Reading a computed antibody interface on a DUF2285 domain protein, one mutation at a time

The target is a DUF2285 domain-containing protein from the bacterial family Sphingomonadaceae, and the sequence shown may be only one domain of it. The binder is an antibody Fv, with a heavy chain (HC) and a light chain (LC). Every structure and every effect on binding described here is computed by a prediction model; none is measured in a laboratory.

Target: MRIKMSEVMDVAPGVGTSVTDYDRRHLALYAALLDADAAQTCWREAAATLMHLDPSNEKAEVCWKSHLERARWIVGDGLADAVAMFGSGSASSA

Starting binder: VH: EVQLQQSGPELVKPGASVKMSCKASGYTSKSKIIHWVKQKPGQGLEWIGFIYIDTEVTKYNEKFKGKATLTSDKSSSTAYMELSSLTSKDSAVYYCARFRAGDSSQSYWGQGTTLTVSS VL: DVLMTQTPLSLPVSLGDQASISCRSSQSLLDSNGNNNLEWYLQKPGQSPKLLIYKASNLASGVPDRFSGSGSGTDFTLKISRVEAEDLGVYYCFQANENTVTFGGGTKLEIK

The predicted pose of the binder on its target:
Amino acid sequence: MRIKMSEVMDVAPGVGTSVTDYDRRHLALYAALLDADAAQTCWREAAATLMHLDPSNEKAEVCWKSHLERARWIVGDGLADAVAMFGSGSASSA
Amino acid sequence: EVQLQQSGPELVKPGASVKMSCKASGYTSKSKIIHWVKQKPGQGLEWIGFIYIDTEVTKYNEKFKGKATLTSDKSSSTAYMELSSLTSKDSAVYYCARFRAGDSSQSYWGQGTTLTVSS
Amino acid sequence: DVLMTQTPLSLPVSLGDQASISCRSSQSLLDSNGNNNLEWYLQKPGQSPKLLIYKASNLASGVPDRFSGSGSGTDFTLKISRVEAEDLGVYYCFQANENTVTFGGGTKLEIK
């Protein structure tokens, strides 16, 4: 099962009140980041393998960290909004 | 229940820096986001930015880049904001807040820290 | 950036009057779920802001039903059916999108 990669922003968008279309497009990435974090995968490996980032680039850690925090928000504070948004018809993803 | 306790009032001279704190308690989520908001005397509310306490992921309102620096201490669950090169325009009450999200009908605000910049 | 414009800036009332406050955003606040992501806050003198209404029309916990919110897209209204002394203060509309948080300029509700 391969993660479908859409454009990944340098810093995950969202200010912590609602779920966005960006989140909808990156749910598979968020799940993979949470799994890698639970498995204690080092961030350099997660960034390289899951996000296709160069870990020596100074922006790579910020990109990984912000997307991980966004993923954590989605499954925590944002969960009700995520269920409402995705339960109502995210048919375009496989 | 979430509570945000801010540090006390500050009186400083122009050109100095100040660092104020916001201690968060009572949260059950690992996503510990804290927003900062400025309010000049008799004026409205202005968003400065946010920080996640555990990871120090930050985002700034462009207007406050170079003025405000957000940091945190995970072990004490405390967010910090440093304001640099102070002028009288920085005199304000500064709030930390955790905005409403998801199905919550609650938003949580600190009591505010009053900063006075006086020659 | 999303601009939030409130009117009026000051709203003098007598106790028991109906009050109406308008907020206009420069961009639609309607999301793909059909929610209007607009909040209303009240700041009483000497206090921190307190959430009154979220998603344009939902009352926050503990808010009396004399408050109501309406509107969609870019135009929103807060109404107080019968103003009480505890309702006095400054009202702010609020939005948070992918990039920024914006407050309206505020509406001061005061006794005439």
């Amino acid at each position: 099962m391969r993660i479908k990669m859409s454009e990944v922003m340098d810093v995950a968008p969202g200010v912590g009140t609602s779920v966005t279309d960006y989140d909808r497009r990156h749910l598979a990435l968020y799940a993979a980041l949470l799994d890698a974090d639970a498995a204690q995968t080092c961030w350099r490996e997660a960034a390289a393998t899951l996000m296709h980032l160069d870990p020596s680039n100074e922006k790579a850690e910020v990109c990984w960290k912000s997307h991980l925090e966004r993923a954590r928000w989605i499954v925590g504070d944002g969960l009700a909004d995520a269920v409402a948004m995705f339960g109502s018809g995210s048919a375009s993803s496989a | 229940e979430v509570q945000l306790q801010q540090s006390g009032p500050e009186l400083v001279k122009p050109g100095a820096s100040v660092k104020m704190s916001c201690k968060a308690s009572g949260y059950t989520s690992k996503s510990k986001i804290i927003h900062w908001v400025k309010q000049k005397p008799g004026q409205g509310l202005e968003w400065i930015g946010f920080i996640y306490i555990d990871t120090e992921v930050t985002k700034y309102n462009e207007k406050f880049k170079g003025k405000a620096t957000l940091t945190s201490d995970k072990s004490s669950s405390t967010a910090y904001m440093e304001l640099s090169s102070l002028t009288s325009k920085d005199s304000a009450v500064y709030y930390c807040a955790r905005f409403r999200a998801g199905d919550s009908s609650q938003s949580y605000w600190g009591q505010g820290t009053t900063l006075t910049v006086s020659s | 950036d999303v601009l939030m414009t409130q009117t009026p800036l000051s709203l003098p009332v007598s106790l028991g009057d109906q009050a109406s406050i308008s907020c206009r955003s420069s961009q639609s606040l309607l999301d793909s779920n059909g929610n209007n992501n607009l909040e209303w806050y009240l700041q009483k003198p000497g206090q921190s802001p307190k959430l009154l209404i979220y998603k344009a029309s939902n009352l926050a916990s503990g808010v009396p039903d004399r408050f109501s919110g309406s509107g969609s897209g870019t135009d929103f209204t807060l109404k107080i059916s019968r103003v009480e002394a505890e309702d006095l203060g400054v009202y702010y509309c609020f939005q948070a999108n992918e990039n920024t948080v914006t407050f309206g300029g505020g509406t001061k509700l005061e006794i005439k």

Residues are numbered sequentially along each chain, not by an antibody scheme. The site combines a flexible-looking loop, target Val11 to Thr20, with helical surface around Lys65 to Trp73 and Ala80 to Met85. Asp77 sits in a loop between them. In the starting model, HC Tyr52 and Thr55 meet target Glu69, HC Arg98 pairs with target Asp77, and LC Lys55 pairs with target Asp81. The starting binder is the first reference; a variant replaces it only when it is predicted to bind better.

Problem: Does the variant with isoleucine in place of LC Asn33 hold on to the target more tightly?
Solution: Seemingly yes; predicted binding improves, and this becomes the reference. Asn33, in CDR-L1, rests against target Met85. Ile33 touches both Met85 and Ala84, and HC Phe99 now reaches target Thr17. A nonpolar side chain probably suits these nonpolar neighbors better than a polar amide.

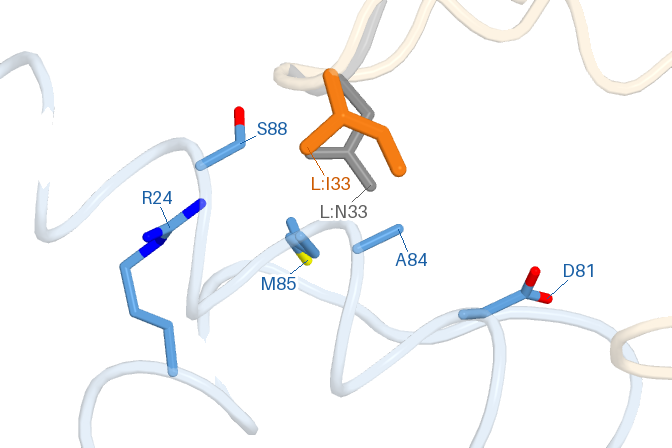
LC Asn33 (gray) and its isoleucine replacement (orange) beside target residues (blue) including Ala84 and Met85. The close-ups each come from a single predicted structure, whose polar contacts are dashed; the discussion ignores those that don't recur across predictions.

Problem: Categorise histidine in place of HC Arg98: affinity-enhancing, affinity-reducing, or affinity-neutral.
Solution: Affinity-neutral, as predicted, so the reference stays. Arg98, in CDR-H3, forms a salt bridge with target Asp77, while His98 makes only marginal contact with it. The contacts don't explain why giving up that charge pair costs so little.

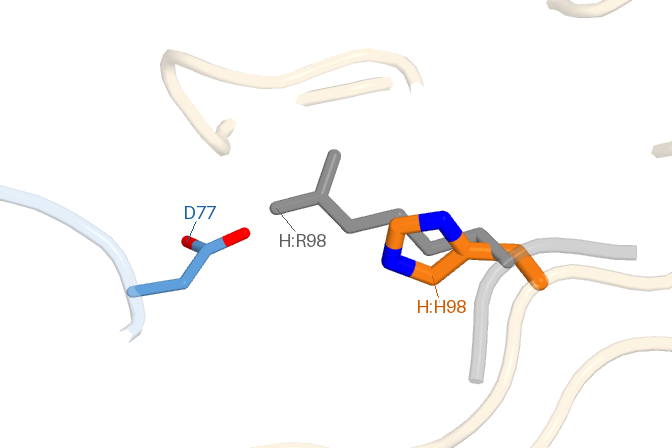
HC Arg98 and its histidine replacement near target Asp77.

Problem: If threonine in place of HC His35, threonine in place of LC Ser32 and valine in place of LC Ala96 went into the binder, would the complex with the target be more or less stable?
Solution: Less stable, by prediction; the reference stays. His35, in CDR-H1, touches target Val15 and its side chain hydrogen-bonds to that residue's backbone; Thr35 has no steady contact. Position 32, in CDR-L1, stays marginal. Val96, in CDR-L3, adds Val15 to Ala96's contact with target Thr17, and HC Phe99 and Arg100 also gain contacts. Losing the His35 hydrogen bond may outweigh these gains, but the three mutations are not separated.

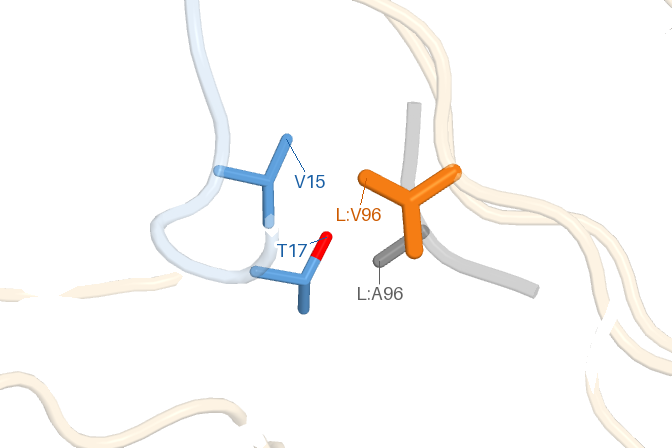
LC Ala96 and its valine replacement near target Val15 and Thr17.

Problem: Tell me plainly whether serine in place of HC Gly102 helps or harms the binder's binding.
Solution: Harms, according to the prediction, and the reference stays. Gly102, in CDR-H3, only grazes the target. Ser102 gains a backbone-to-backbone hydrogen bond with target Asp77, and its side chain bonds to the backbone of Asp77, Gly78, Ala80 and Asp81. On contacts alone this looks like an improvement, so they don't explain the result.

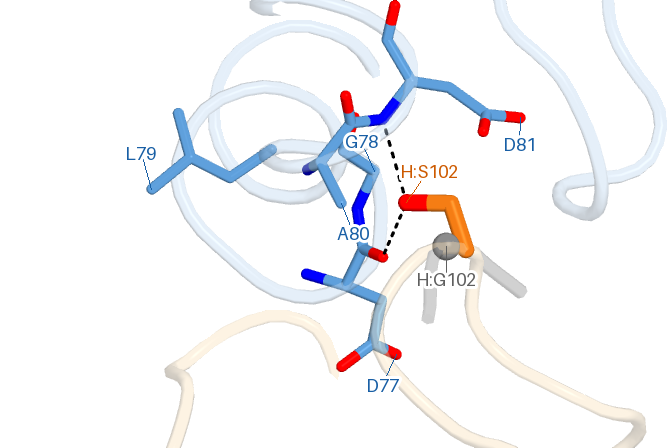
HC Gly102 and its serine replacement near target Asp77 through Asp81.

Problem: Does the variant with asparagine in place of LC Ser32 hold on to the target more tightly?
Solution: Seemingly not; its predicted grip stays similar, and the reference is unchanged. Ser32, in CDR-L1, lies at the margin near target Arg24 and Met85. Asn32 is just as marginal, near target Asp21. Swapping one small polar residue for another at the edge plausibly changes little.

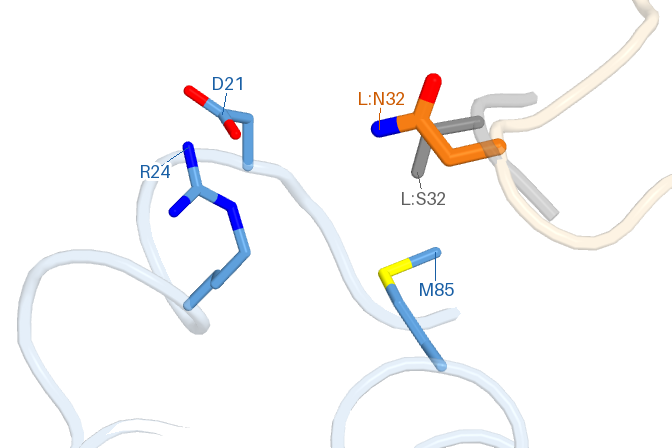
LC Ser32 and its asparagine replacement near target Asp21, Arg24 and Met85.

Problem: Categorise leucine in place of HC Phe50, serine in place of HC Gly102 and asparagine in place of LC Ser32, made together: affinity-enhancing, affinity-reducing, or affinity-neutral.
Solution: Affinity-enhancing, the model predicts, and all three mutations join LC Ile33 in the new reference. Leu50, in CDR-H2, keeps Phe50's contact with target Val15. Ser102 again bonds along the Asp77 to Asp81 stretch, and Asn32 stays marginal. The side chain of HC Lys59 now hydrogen-bonds to the backbone of target Ala12 and Gly14, though HC Ala101 and Asp103 each lose a contact. The smaller Leu50 may make room for that shift. Ser102 alone is predicted to hurt and Asn32 alone to do nothing, so the gain depends on Leu50 or on the combination.

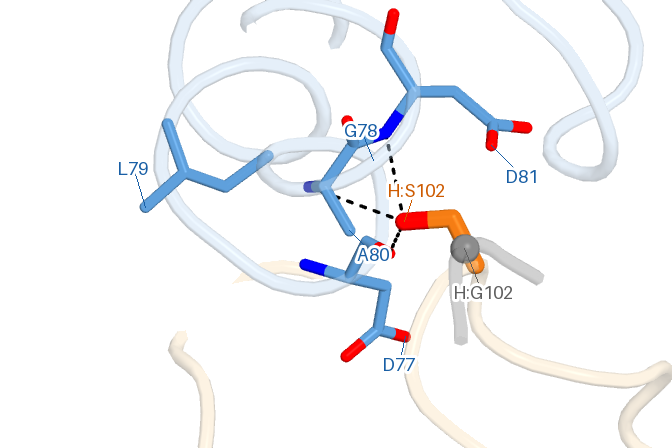
HC Gly102 and its serine replacement, in the triple variant, near target Asp77 through Asp81.

Problem: If leucine in place of HC Tyr52 and tyrosine in place of HC Arg98 went into the binder, would the complex with the target be more or less stable?
Solution: Much less stable, by prediction; the reference stays. Tyr52, in CDR-H2, rests on target Glu69, and Arg98 pairs with target Asp77. The model no longer places the variant reliably, so its new contacts can't be read. Both mutations remove polar or charged groups facing acidic residues, a plausible cause, but they are not separated.

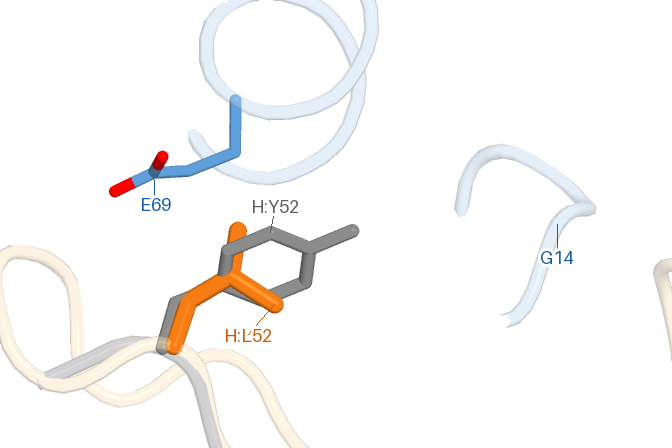
HC Tyr52 and its leucine replacement, laid onto the earlier design's pose, near target Gly14 and Glu69.

Problem: Tell me plainly whether histidine in place of HC Arg98, together with glycine in place of HC Ser104, helps or harms the binder's binding.
Solution: Helps, in the model's prediction, and both mutations enter the reference. His98 replaces Arg98's salt bridge to target Asp77 with a hydrogen bond to the same residue. Position 104, also in CDR-H3, has no steady target contact before or after, and LC Ala96 loses its touch on target Thr17. His98 alone is predicted neutral in an earlier reference, so Gly104 or the changed surroundings may matter; the contacts don't settle it.

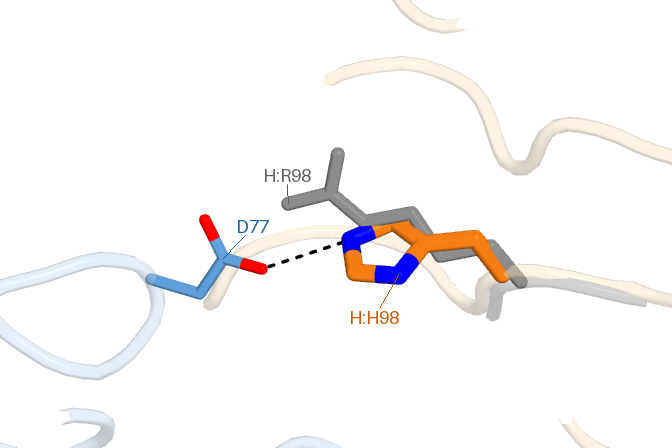
HC Arg98 and its histidine replacement, in the double variant, near target Asp77.

Problem: Does the variant with arginine in place of HC Tyr52, glycine in place of LC Glu39 and phenylalanine in place of LC Asn99 hold on to the target more tightly?
Solution: Seemingly not; its predicted grip loosens greatly, and the reference stays. Tyr52 rests on target Glu69, Glu39 in CDR-L1 hydrogen-bonds to target Thr17, and Asn99 in CDR-L3 lies near target Val15. The variant has no dependable placement. Glycine has no side chain with which to replace Glu39's bond, a likely loss, but no single mutation can be blamed.

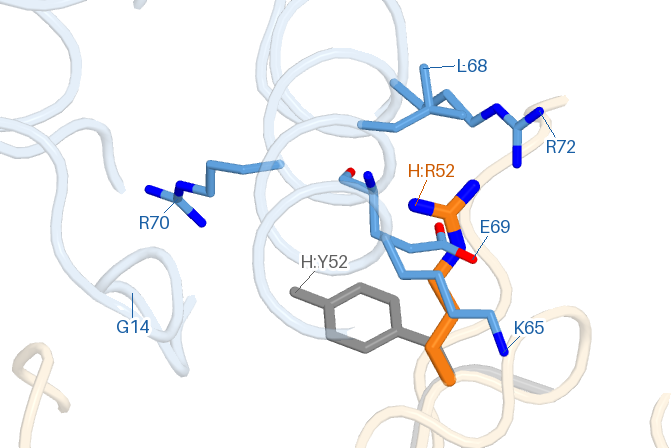
HC Tyr52 and its arginine replacement, laid onto the earlier design's pose, near target residues including Glu69 and Arg72.

Problem: Categorise aspartate in place of HC Ser102: affinity-enhancing, affinity-reducing, or affinity-neutral.
Solution: Affinity-reducing, as predicted; the reference stays. Ser102's hydrogen bonds along target Asp77 to Asp81 vanish, and Asp102 only grazes Asp77, although LC Ala96 regains target Thr17. A negative charge so close to the target's Asp77 and Asp81 is probably repelled.

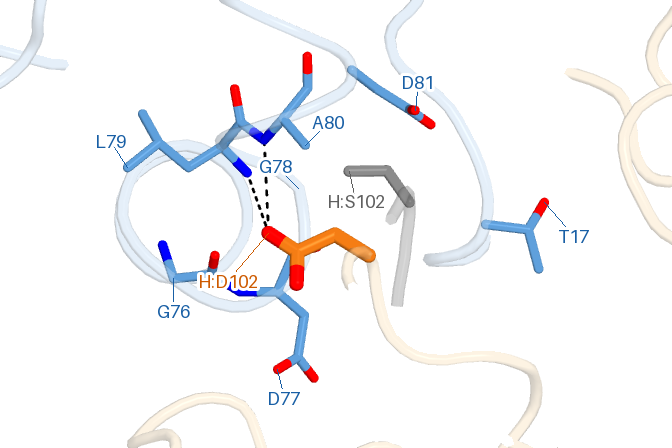
HC Ser102 and its aspartate replacement near target residues including Asp77 and Asp81.

Problem: If methionine in place of HC Ser31 and tryptophan in place of LC Asn32 went into the binder, would the complex with the target be more or less stable?
Solution: Much less stable, by prediction; the reference stays. Ser31, in CDR-H1, touches target Arg72 and Trp73, but Met31 has no steady contact. Trp32 swaps Asn32's hydrogen bond to target Asp21 for broad contact with Thr20, Asp21, Arg24, Met85 and Phe86. HC Lys30 and Ala101 lose contacts, and Ser102's backbone bond moves from target Asp77 to Thr17. The bulk of tryptophan may push the binder out of register, though Met31 could share the blame.

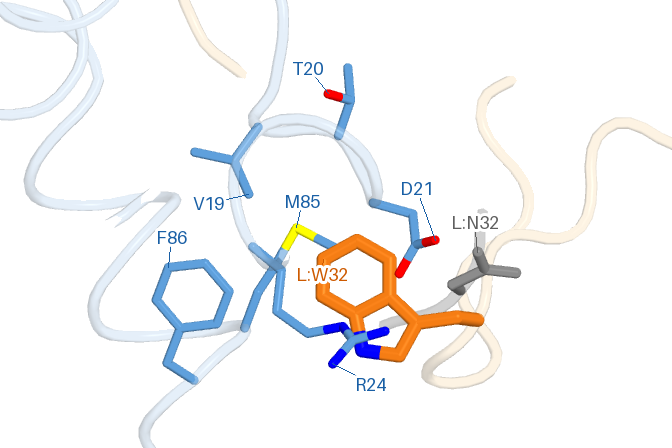
LC Asn32 and its tryptophan replacement near target residues including Asp21, Arg24 and Met85.

Problem: Tell me plainly whether asparagine in place of HC Ser31 helps or harms the binder's binding.
Solution: Harms, the model predicts, so the reference stays. Asn31 still touches target Trp73 but not Arg72. Lys30 also loses Arg72, and HC Thr55 loses target Lys65. The larger side chain may fit less well here.

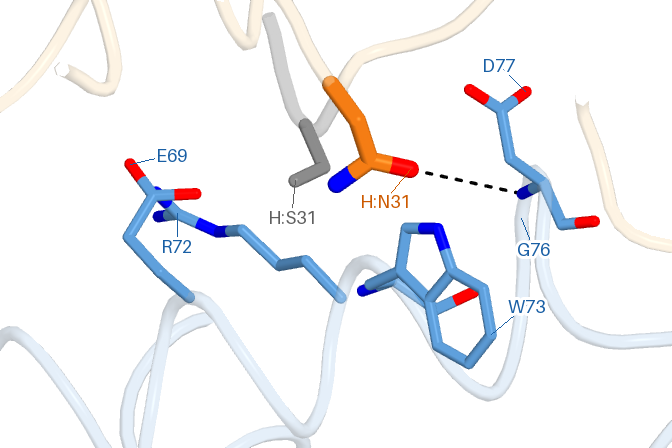
HC Ser31 and its asparagine replacement near target residues including Arg72 and Trp73.

Problem: Does the variant with serine in place of LC Asn97 hold on to the target more tightly?
Solution: Seemingly not; its predicted grip stays similar, and the reference is unchanged. Asn97, in CDR-L3, sits at the fringe near target Val15 and Gly16, and Ser97 is equally peripheral near Val15. With so little contact to alter, a small effect is unsurprising.

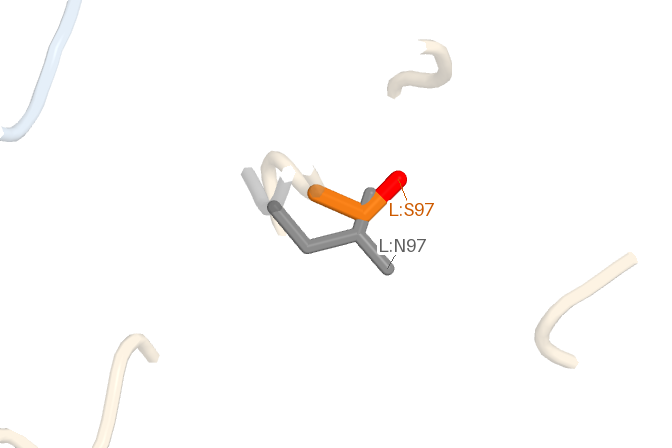
LC Asn97 and its serine replacement, with no target residue close enough to be drawn.

Problem: Categorise asparagine in place of HC Tyr52 and lysine in place of HC Arg100, made together: affinity-enhancing, affinity-reducing, or affinity-neutral.
Solution: Strongly affinity-reducing, by prediction; the reference stays. Tyr52 rests on target Glu69, while Arg100, in CDR-H3, touches and hydrogen-bonds to target Thr17. The variant's placement is too uncertain to read. Asparagine lacks tyrosine's aromatic ring, which may matter, but the pair is not separated.

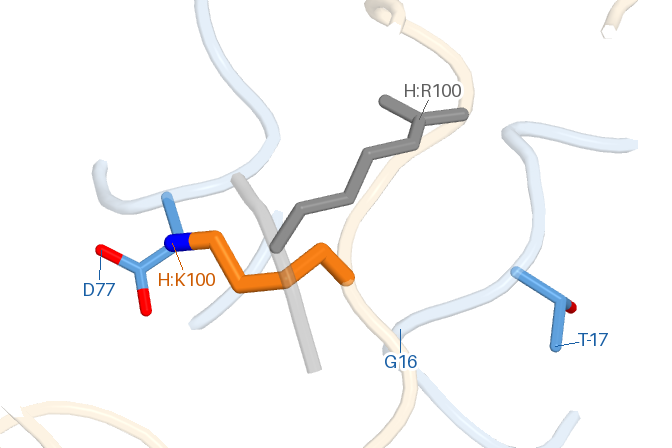
HC Arg100 and its lysine replacement near target Gly16, Thr17 and Asp77.

Problem: If asparagine in place of HC Thr55 and alanine in place of HC Ser102 went into the binder, would the complex with the target be more or less stable?
Solution: Much less stable, in the model's prediction; the reference stays. Thr55, in CDR-H2, touches target Lys65 and Glu69 and hydrogen-bonds to Glu69, while Ser102 bonds along Asp77 to Asp81. The model finds no reliable placement for the variant. Alanine cannot make the side-chain hydrogen bonds of Ser102, a likely part of the loss, but Asn55 may contribute too.

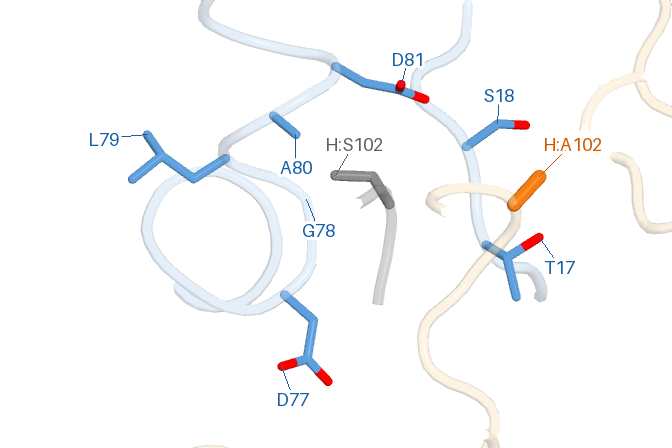
HC Ser102 and its alanine replacement, laid onto the earlier design's pose, near target residues including Asp77 and Asp81.

Problem: Tell me plainly whether threonine in place of HC Lys30, aspartate in place of LC Ile33 and serine in place of LC Asn97 help or harm the binder's binding.
Solution: Harm, as predicted, and the reference stays. Thr30, in CDR-H1, leaves target Arg72 for Gly76 and Asp77. Asp33 trades Ile33's contact with target Met85 for a salt bridge with Arg24, and Ser97 stays peripheral. Ser102's backbone bond also moves from Asp77 to Thr17. Placing a charge beside nonpolar Met85 may cost more than the new salt bridge returns, but Thr30 could be responsible as well.

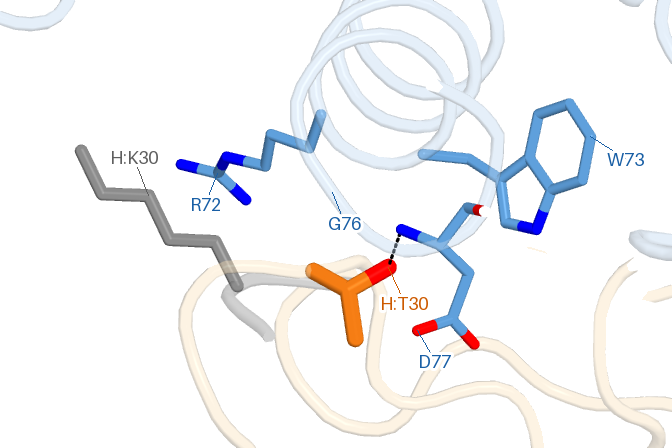
HC Lys30 and its threonine replacement near target Arg72, Trp73, Gly76 and Asp77.

The best design is therefore the reference set by the HC His98 and Gly104 variant. It also carries HC Leu50 and Ser102 and LC Asn32 and Ile33, and it is predicted to bind far better than the starting binder.

Final binder: VH: EVQLQQSGPELVKPGASVKMSCKASGYTSKSKIIHWVKQKPGQGLEWIGLIYIDTEVTKYNEKFKGKATLTSDKSSSTAYMELSSLTSKDSAVYYCAHFRASDGSQSYWGQGTTLTVSS VL: DVLMTQTPLSLPVSLGDQASISCRSSQSLLDNIGNNNLEWYLQKPGQSPKLLIYKASNLASGVPDRFSGSGSGTDFTLKISRVEAEDLGVYYCFQANENTVTFGGGTKLEIK

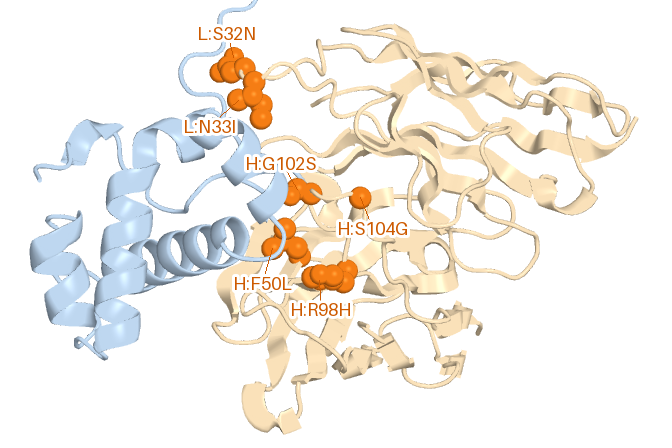
The whole final complex, with the target in pale blue, the binder in pale orange and the side chains that differ from the start as orange spheres.

What does this target want from a binder? The predictions favor a nonpolar side chain at LC 33, against target Met85; isoleucine there is the clearest single gain. At HC 102 they favor serine over aspartate in the final setting, where it bonds along target Asp77 to Asp81, yet the same serine is predicted to hurt in the earlier one. Its value depends on its surroundings, and added negative charge there is best avoided.

At HC 98, a side chain able to engage target Asp77 looks suitable: arginine and histidine are predicted to be equivalent when swapped alone. HC 31 favors small serine against target Arg72 and Trp73. HC Tyr52, over target Glu69, is best kept, since every variant that replaces it is predicted to fall sharply, though always with other mutations present. HC His35, Thr55 and Arg100 and LC Glu39 deserve similar caution, on equally mixed evidence. LC 97 tolerates serine, and LC 32 accepts serine or asparagine, while tryptophan there is a risk. Above all, more contacts do not guarantee better predicted binding.